The starting design is an antibody Fv docked against the BamE domain-containing outer membrane protein assembly factor of an unclassified Pseudoalteromonas. All structures here are computer models, and every binding effect is predicted from them, not measured.

Target sequence: MKKFLLFVFLIIPTLTNASETEELKRLVISLNQHVVNLEKRVAELEQQIKSKPTNITIEKAAWRKLKRGMSFSQVRAILGEPKKIVAGYATYWYYSSQLYSSRVSFNNYEKVSGWDEPN

Starting design: VH: QVQLVESGGGVVQPGRSLRLSCAASGFTFSKYSMHWVRQAPGKGLEWVAIIMNKGNQKYYADSVKGRFTISRDNSKNTLHLQMNSLRAEDTAIYYCAREANSPDNPNGPEAMDVWGQGTTVTVSS VL: QSVLTQPPSVSEAPRQRVTISCSGSSSNIGPNDVNWYQQFPGKAPKLLIYYNDERESGVSDRFSGSKSGTSASLAISGLQSEDEAYYYCAAWDMSIESWVFGGGTKLTVL

Modelled complex:
């Protein structure tokens, strides 16, 4: 029975089309399940962000620990994840929506070249 | 001693092409990003282009985009500038310059610490 | 017109102090370091200051740089006749993805 079905797939394209439709349905279901799982992960991460206090007083003291030559990981350990990254020849990390404030600049070798503290 | 020597300048008509070369010596050329900077007669400096040390990234001034191509041959320690569709406003002395930072000094400045003496390009009818 | 604005010329008496301004924007000097170059007539430019205020090797401590907001300044104290040259500020501009120079300032020692 199973060997006969493999042989029939090689000979009858119309059975291949029916099997492709069933495989497409399975892929759509799997994709929908993956989307639901990702939505749950996003919701959990959003709630985790809301429950973390964004402490204004942390900001200036942490920024005073920055040094020219620090790596991405060293800055991330001190300041956390930036809100926005602008990549290119130089890389800029922004920690507020106020442009050119609360910013870390990195050179073309991904080392800190300068920063502007929160106002 | 670190040295950069430009060549390939000359007098050409508008719309023609010219290829500049820059020979590097006294340092490991393949570790350094390289610039072209030009200066029109009696005018200030104008940045033209940069190519990264591996040749994988290039940036151009808007005034030359689509007409000029920066390239390098790390096996021959040479930098090149292919200049197509030349215009009168491209008339200048062209300098090649080395960027100071490198993989061995990644905290070094993004500054042009070594310059050649330049090669003159004149575009006139 | 240059992206960075410098006075076309400055002059001062020997042994005095002069400053050369460089005005930029939030796309260049704001987020990026400023470099200064010295150029004598007929010669190639020479790196003078990098990282806003660091002197290149062999540059006299009479030269100093600073940056505030979107502007930079080069100061030269104890002026000498050999300081007569053109001075250019430079920075990366993130919006046009280019290095930009000031128009240059001619320093005359009176």
């Amino acid at each position: 029975m199973k060997k006969f079905l493999l042989f029939v797939f090689l000979i009858i394209p119309t059975l291949t089309n029916a099997s492709e439709t069933e495989e497409l349905k399975r892929l759509v279901i799997s994709l929908n399940q993956h989307v639901v799982n990702l939505e749950k992960r996003v919701a959990e991460l959003e709630q985790q962000i809301k429950s973390k206090p964004t402490n204004i007083t942390i900001e200036k003291a942490a920024w005073r620990k920055l040094k020219r030559g620090m790596s991405f990981s060293q800055v991330r350990a001190i300041l956390g994840e930036p809100k926005k990254i602008v990549a290119g020849y130089a890389t800029y990390w922004y920690y507020s929506s106020q442009l050119y404030s609360s910013r870390v600049s990195f050179n073309n070798y991904e080392k800190v070249s300068g920063w502007d503290e929160p106002n | 001693q670190v040295q950069l020597v430009e060549s390939g300048g000359g007098v050409v008509q508008p719309g023609r092409s010219l290829r500049l070369s820059c020979a590097a010596s006294g340092f490991t050329f393949s570790k350094y990003s390289m610039h072209w900077v030009r200066q029109a007669p009696g005018k200030g400096l104008e940045w033209v282009a940069i190519i990264m040390n591996k040749g994988n990234q290039k940036y151009y001034a808007d005034s030359v985009k689509g007409r000029f191509t920066i390239s390098r041959d790390n096996s021959k320690n040479t930098l090149h500038l292919q200049m197509n569709s030349l215009r009168a406003e491209d008339t200048a002395i062209y300098y090649c310059a080395r960027e100071a930072n490198s993989p061995d000094n990644p905290n070094g400045p993004e500054a042009m610490d070594v310059w050649g003496q330049g090669t003159t390009v004149t575009v006139s009818s | 017109q240059s992206v960075l604005t410098q006075p076309p010329s400055v002059s001062e008496a020997p042994r005095q102090r002069v400053t050369i301004s460089c005005s930029g924007s939030s796309s260049n000097i704001g987020p990026n370091d400023v470099n200064w170059y010295q150029q004598f007539p007929g010669k190639a430019p020479k790196l003078l200051i990098y990282y806003n205020d660091e002197r290149e090797s062999g540059v006299s401590d009479r030269f100093s740089g600073s940056k505030s907001g979107t502007s930079a300044s080069l100061a030269i104290s104890g002026l000498q006749s050999e300081d007569e040259a053109y001075y250019y500020c430079a920075a990366w501009d993130m919006s046009i993805e280019s290095w930009v120079f000031g128009g240059g300032t001619k320093l005359t020692v009176l």

Numbering runs sequentially along each chain. Both antibody chains gather around the target's Tyr89, while heavy-chain CDR-H3 lies along the target's loop from Asn107 to Tyr109. The light chain also reaches Arg68, Tyr92, Tyr100 and Arg103 of the target. Each candidate is compared with the parent sequence, meaning the best design so far.

Q: Heavy-chain Lys31 and Ser102 graze target Tyr109, while heavy-chain Pro106 rests against target Tyr109 and Lys111 and hydrogen-bonds through its backbone to target Asn107. Is it harmful or helpful to put proline in place of Lys31, arginine in place of Ser102 and threonine in place of Pro106?

A: Very harmful, by prediction. The candidate has no reliable docked position. Losing the rigid proline may unsettle CDR-H3, but the three replacements cannot be judged separately.

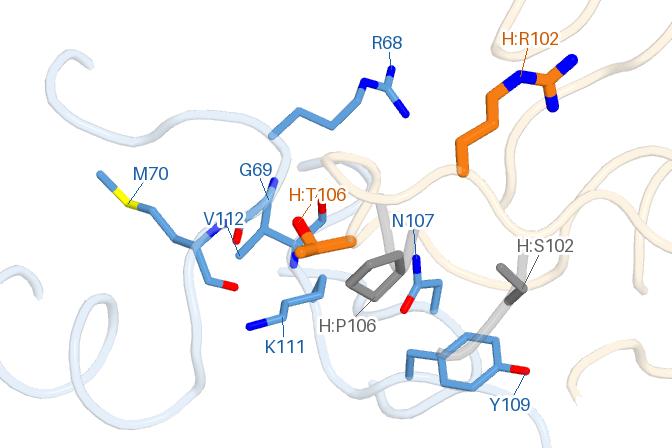
Heavy-chain threonine in place of Pro106 and arginine in place of Ser102, overlaid on the parent's pose near target Asn107, Tyr109 and Lys111, with old side chains gray, new ones orange and target residues blue. Here and below, any dashes link polar atoms that lie close in one sampled model; only those that persist from model to model count as bonds in the text.

Q: Heavy-chain Glu110 lies against target Tyr89, Asn107 and Asn108, hydrogen-bonding to the last one's backbone. Is the candidate with asparagine in place of Glu110 predicted to be the better binder?

A: Yes, predicted better, and it becomes the parent sequence. The asparagine hydrogen-bonds to target Tyr89 and Asn108, and heavy-chain Glu99 now also rests against that tyrosine. A neutral side chain probably suits these uncharged neighbours better.

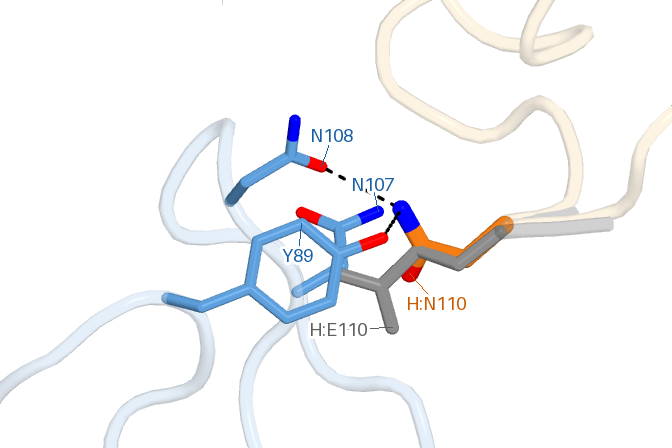
Asparagine in place of heavy-chain Glu110, with target Tyr89, Asn107 and Asn108.

Q: Light-chain Pro31 sits against target Tyr92 and Arg103, its backbone hydrogen-bonded to target Ser105. Is binding impaired by phenylalanine in place of Pro31?

A: Yes, severely impaired in the model. The ring meets target Tyr94, Leu99, Tyr100 and Arg103, and the backbone bonds to Arg103 instead. Its bulk may pull CDR-L1 away from Tyr92 and Ser105.

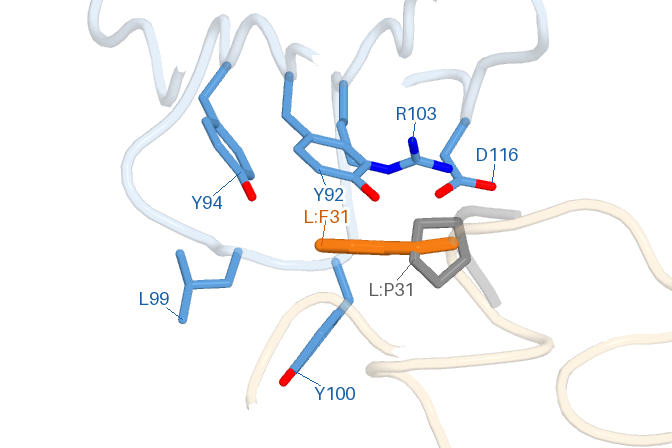
Phenylalanine in place of light-chain Pro31, with the parent overlaid on the new pose near target Tyr94, Leu99, Tyr100 and Arg103.

Q: Heavy-chain Asn101 hydrogen-bonds to target Asn108 and leans on target Tyr109. Would the antibody bind better or worse with serine in place of Asn101?

A: Much worse, the prediction says. Serine keeps the Tyr109 contact but seems too short to reach Asn108. Heavy-chain Asn110 also loses its hydrogen bonds, suggesting that these polar contacts support one another.

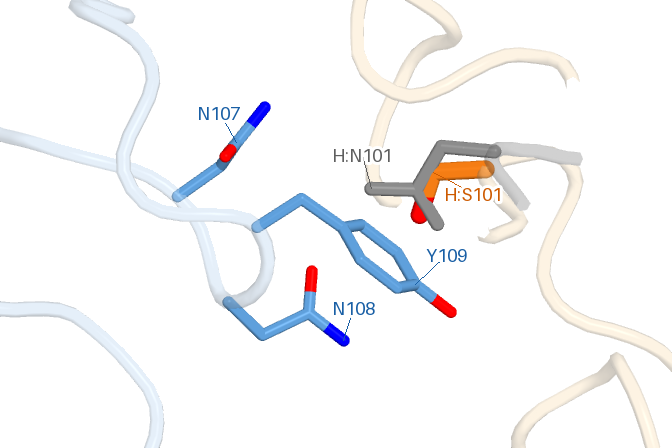
Serine in place of heavy-chain Asn101, with target Asn107, Asn108 and Tyr109.

Q: Heavy-chain Ser102 only brushes target Tyr109. With threonine in place of Ser102, does the antibody become less sticky toward the target?

A: Yes, it is expected to be far less sticky. Threonine makes no lasting contact, and light-chain Pro31 slips off target Tyr92. These small changes do not explain so large a loss.

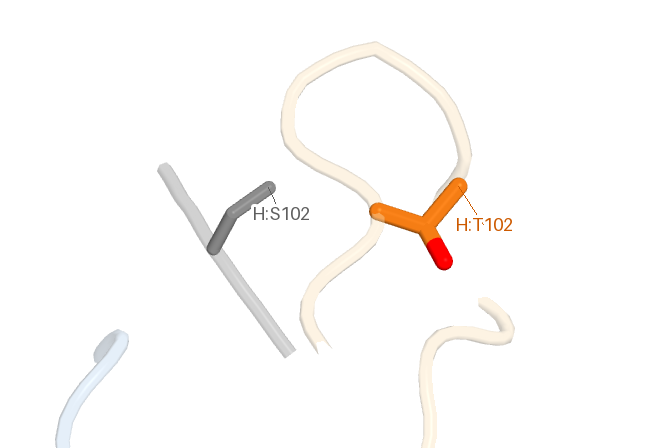
Threonine in place of heavy-chain Ser102, with the parent overlaid on the new pose and no target residue near enough to draw.

Q: Heavy-chain Asn110 hydrogen-bonds to target Tyr89 and Asn108. Does methionine in place of Asn110 make the antibody a weaker binder?

A: No, it is predicted to be a stronger one, and this becomes the parent sequence. Methionine gives up the hydrogen bonds and nestles against target Tyr89, Asn107 and Asn108. It has roughly the original glutamate's reach without the charge, so neutral filling of this space appears to matter most.

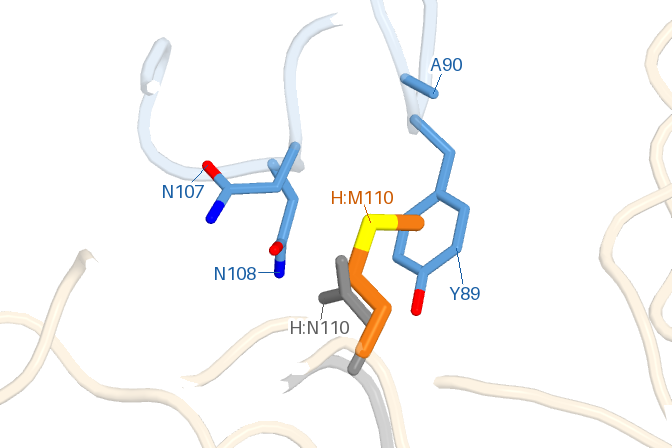
Methionine in place of heavy-chain Asn110, with target Tyr89, Ala90, Asn107 and Asn108.

Q: Light-chain Asn32 both touches and hydrogen-bonds to target Tyr92. Is leucine in place of Asn32 harmful or helpful to the complex?

A: Very harmful, as modelled. Leucine still touches Tyr92 but cannot make the hydrogen bond. Light-chain Pro31 also leaves that tyrosine, and light-chain Asp33 loses its salt bridge to target Arg68. The asparagine may steady the loop in its present arrangement.

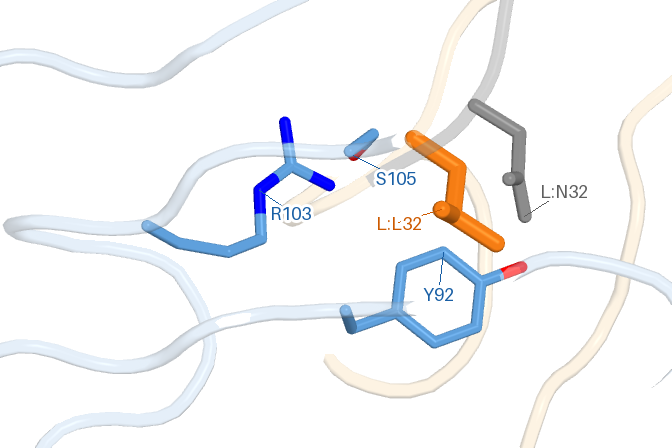
Leucine in place of light-chain Asn32, with target Tyr92, Arg103 and Ser105.

Q: Heavy-chain Glu99 hydrogen-bonds to target Tyr89 and Asn108 and lies against the tyrosine. Is the candidate with aspartate in place of Glu99 predicted to bind better?

A: No, predicted far worse. Only its hydrogen bond to Tyr89 survives, and new light-chain contacts with target Val86 and Arg103 do not compensate. With the charge unchanged, the shorter reach is the likely problem.

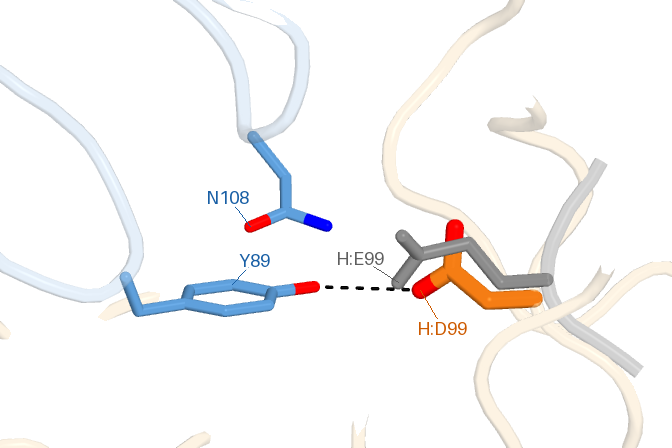
Aspartate in place of heavy-chain Glu99, with target Tyr89 and Asn108.

Q: Heavy-chain Ser102 skims target Tyr109, heavy-chain Asn107 skims target Gly69, Asn107 and Lys111, and light-chain Tyr51 rests on target Arg68. Is binding impaired by valine in place of Ser102, tyrosine in place of the heavy chain's Asn107 and glutamate in place of Tyr51?

A: Yes, greatly impaired, by prediction. The tyrosine settles against target Arg68 and Gly69 and the glutamate forms a salt bridge with Arg68, but heavy-chain Glu99 no longer rests against target Tyr89. Valine, still only skimming Tyr109, is branched like the earlier threonine. That makes it a suspect, though its effect is not isolated.

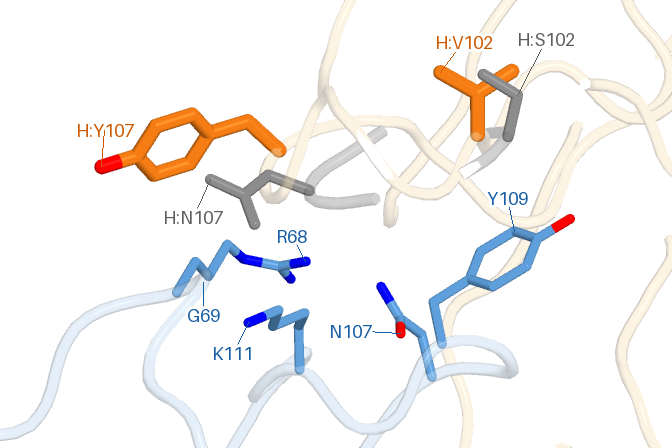
Heavy-chain tyrosine in place of Asn107 and valine in place of Ser102, near target Arg68, Gly69 and Tyr109.

Q: Light-chain Asn32 holds target Tyr92 through close contact and a hydrogen bond. Would the antibody bind better or worse with methionine in place of Asn32?

A: Far worse, according to the model. Like leucine, methionine keeps the contact without the hydrogen bond, which seems important in this parent. A new backbone bond from light-chain Ser26 to target Arg103 does not make up for it.

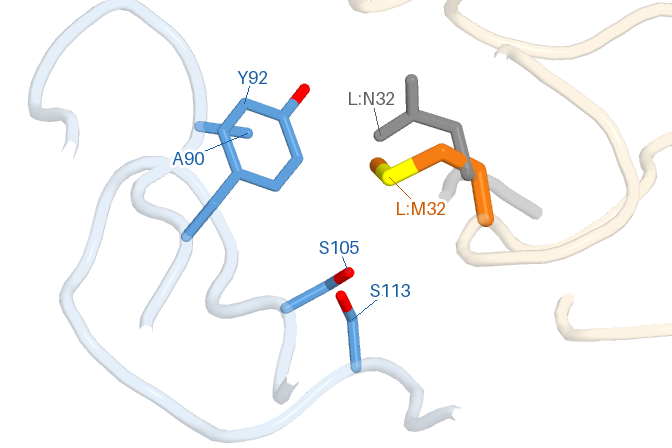
Methionine in place of light-chain Asn32, with target Ala90, Tyr92, Ser105 and Ser113.

Q: Heavy-chain Ser33 sits just within reach of target Asn108 and Tyr109. With arginine in place of Ser33, does the antibody become less sticky?

A: Yes, much less sticky in the prediction, and its placement on the target becomes uncertain. A long, charged side chain may not fit here, but there are no dependable contacts to confirm this.

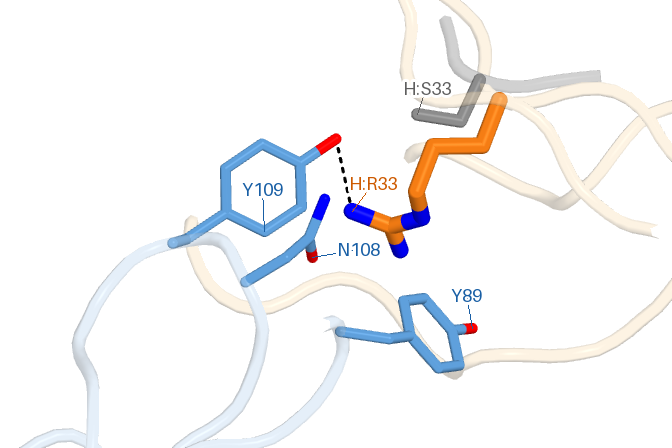
Arginine in place of heavy-chain Ser33, with target Tyr89, Asn108 and Tyr109.

Q: Light-chain Trp99 presses against target Tyr89 and hydrogen-bonds to it. Does asparagine in place of Trp99 make a weaker binder?

A: Yes, predicted weaker. Asparagine has no stable hold on the target, probably leaving a gap beside Tyr89. Heavy-chain Met52 gains contact with target Asn108, while light-chain Asp33 loses its salt bridge to target Arg68.

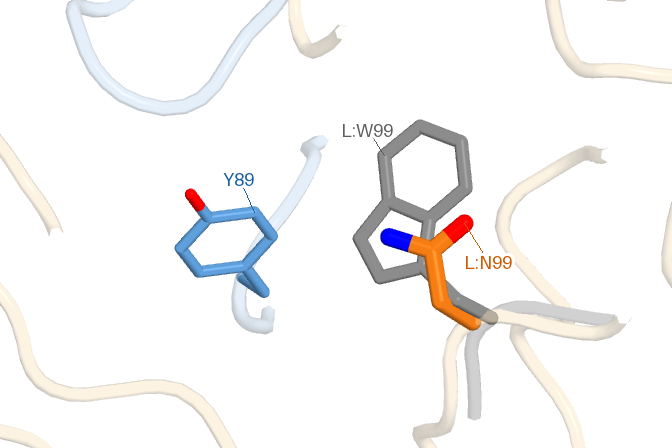
Asparagine in place of light-chain Trp99, with target Tyr89.

Q: Light-chain Tyr51 lies against target Arg68. Is valine in place of Tyr51 harmful or helpful?

A: Neither; the predicted effect is roughly neutral, and the parent sequence stays. Valine hardly reaches Arg68, suggesting that the ring's contact contributes little in this parent.

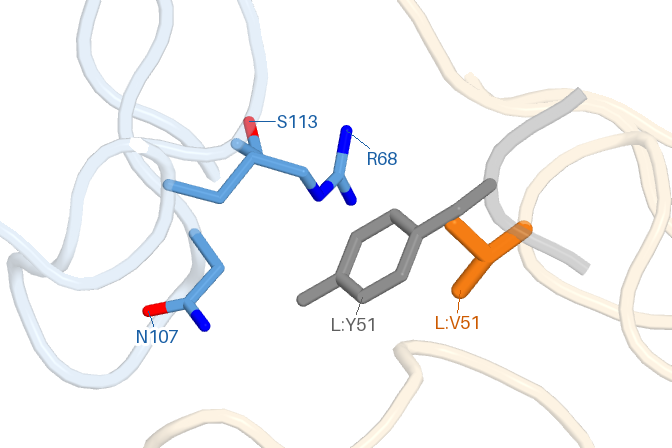
Valine in place of light-chain Tyr51, with target Arg68, Asn107 and Ser113.

Q: In the light chain, Gly30 grazes target Arg103 and Asp116, while Asn32 and Met94 touch target Tyr92, the asparagine also hydrogen-bonding to it. Is the candidate with serine in place of Gly30, leucine in place of Asn32 and proline in place of Met94 predicted to bind better?

A: Yes, predicted better, and it becomes the parent sequence. Serine touches target Tyr100 and hydrogen-bonds to target Arg103 through both backbone and side chain. Leucine spreads across target Tyr92, Arg103, Ser105, Gly114 and Trp115, and proline keeps the Tyr92 contact.

Light-chain Pro31 lets go of the target, light-chain Asp33 gains hydrogen bonds to target Ser105 and Ser113, and heavy-chain Met110 reaches target Ala90. Leucine alone was unfavourable, so its companions presumably let CDR-L1 settle differently. The gain belongs to the combination.

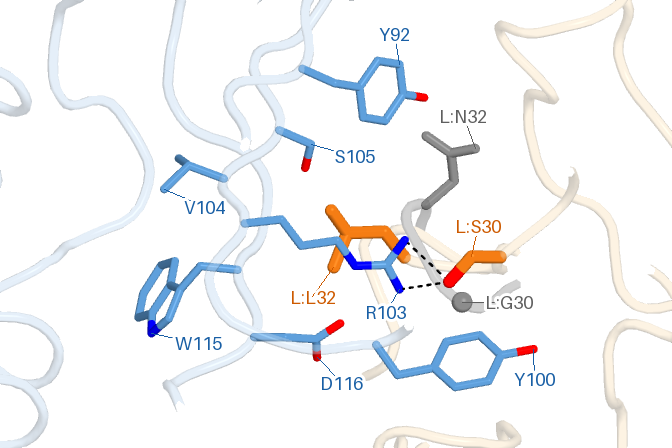
Light-chain leucine in place of Asn32 and serine in place of Gly30, near target Tyr92, Tyr100, Arg103, Ser105 and Trp115.

Q: Light-chain Ser27 makes no persistent contact with the target. Is binding impaired by glutamate in place of Ser27?

A: No, predicted binding is about the same, and the parent sequence stays. Glutamate finds no lasting partner either, which probably explains the tolerance.

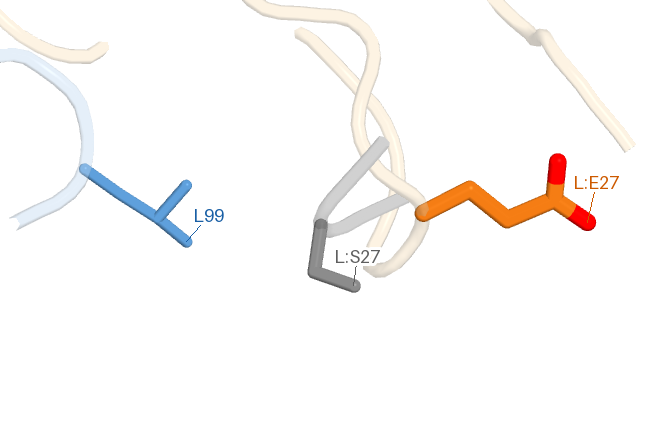
Glutamate in place of light-chain Ser27, with target Leu99.

The best design overall carries heavy-chain Met110 with light-chain Ser30, Leu32 and Pro94. It is predicted to bind far better than the starting design, with a confidently modelled interface.

Final design: VH: QVQLVESGGGVVQPGRSLRLSCAASGFTFSKYSMHWVRQAPGKGLEWVAIIMNKGNQKYYADSVKGRFTISRDNSKNTLHLQMNSLRAEDTAIYYCAREANSPDNPNGPMAMDVWGQGTTVTVSS VL: QSVLTQPPSVSEAPRQRVTISCSGSSSNISPLDVNWYQQFPGKAPKLLIYYNDERESGVSDRFSGSKSGTSASLAISGLQSEDEAYYYCAAWDPSIESWVFGGGTKLTVL

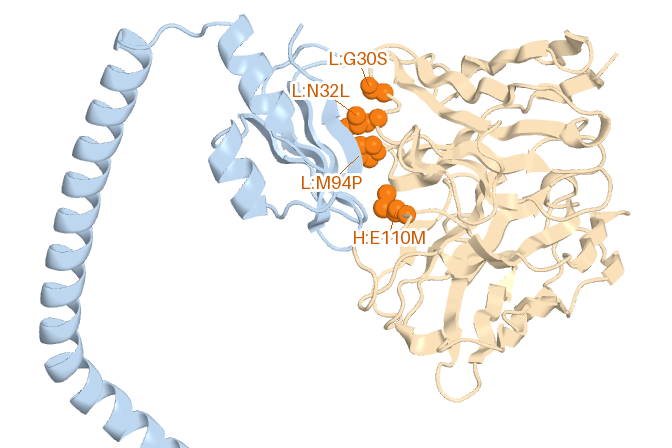
The final complex, with the target pale blue, the antibody pale orange and side chains that differ from the start as orange spheres.

The predictions favour surrounding target Tyr89 with aromatic and nonpolar side chains: heavy-chain Ile50, Met52, Tyr59 and Met110, and light-chain Trp92 and Trp99. Heavy-chain 110 does best long and uncharged. Target Asn108 calls for polar partners with enough reach, namely heavy-chain Glu99 and Asn101, while heavy-chain Pro103 and Pro106 cover target Tyr109.

On the strands bearing target Tyr92 and Arg103, the models prefer light-chain serine at 30, leucine at 32 and proline at 94 together, with Asp33 supplying hydrogen bonds. In the final model, light-chain Asp53 and Glu54 pair with target Arg68, and light-chain Lys67 pairs with target Asp116, though it lies near the like-charged Arg103. These pairings were not tested directly.

The predictions argue against shortening heavy-chain 99 or 101, or light-chain 99. They also disfavour arginine at heavy-chain 33, threonine at heavy-chain 102, phenylalanine at light-chain 31, and a nonpolar replacement made alone at light-chain 32.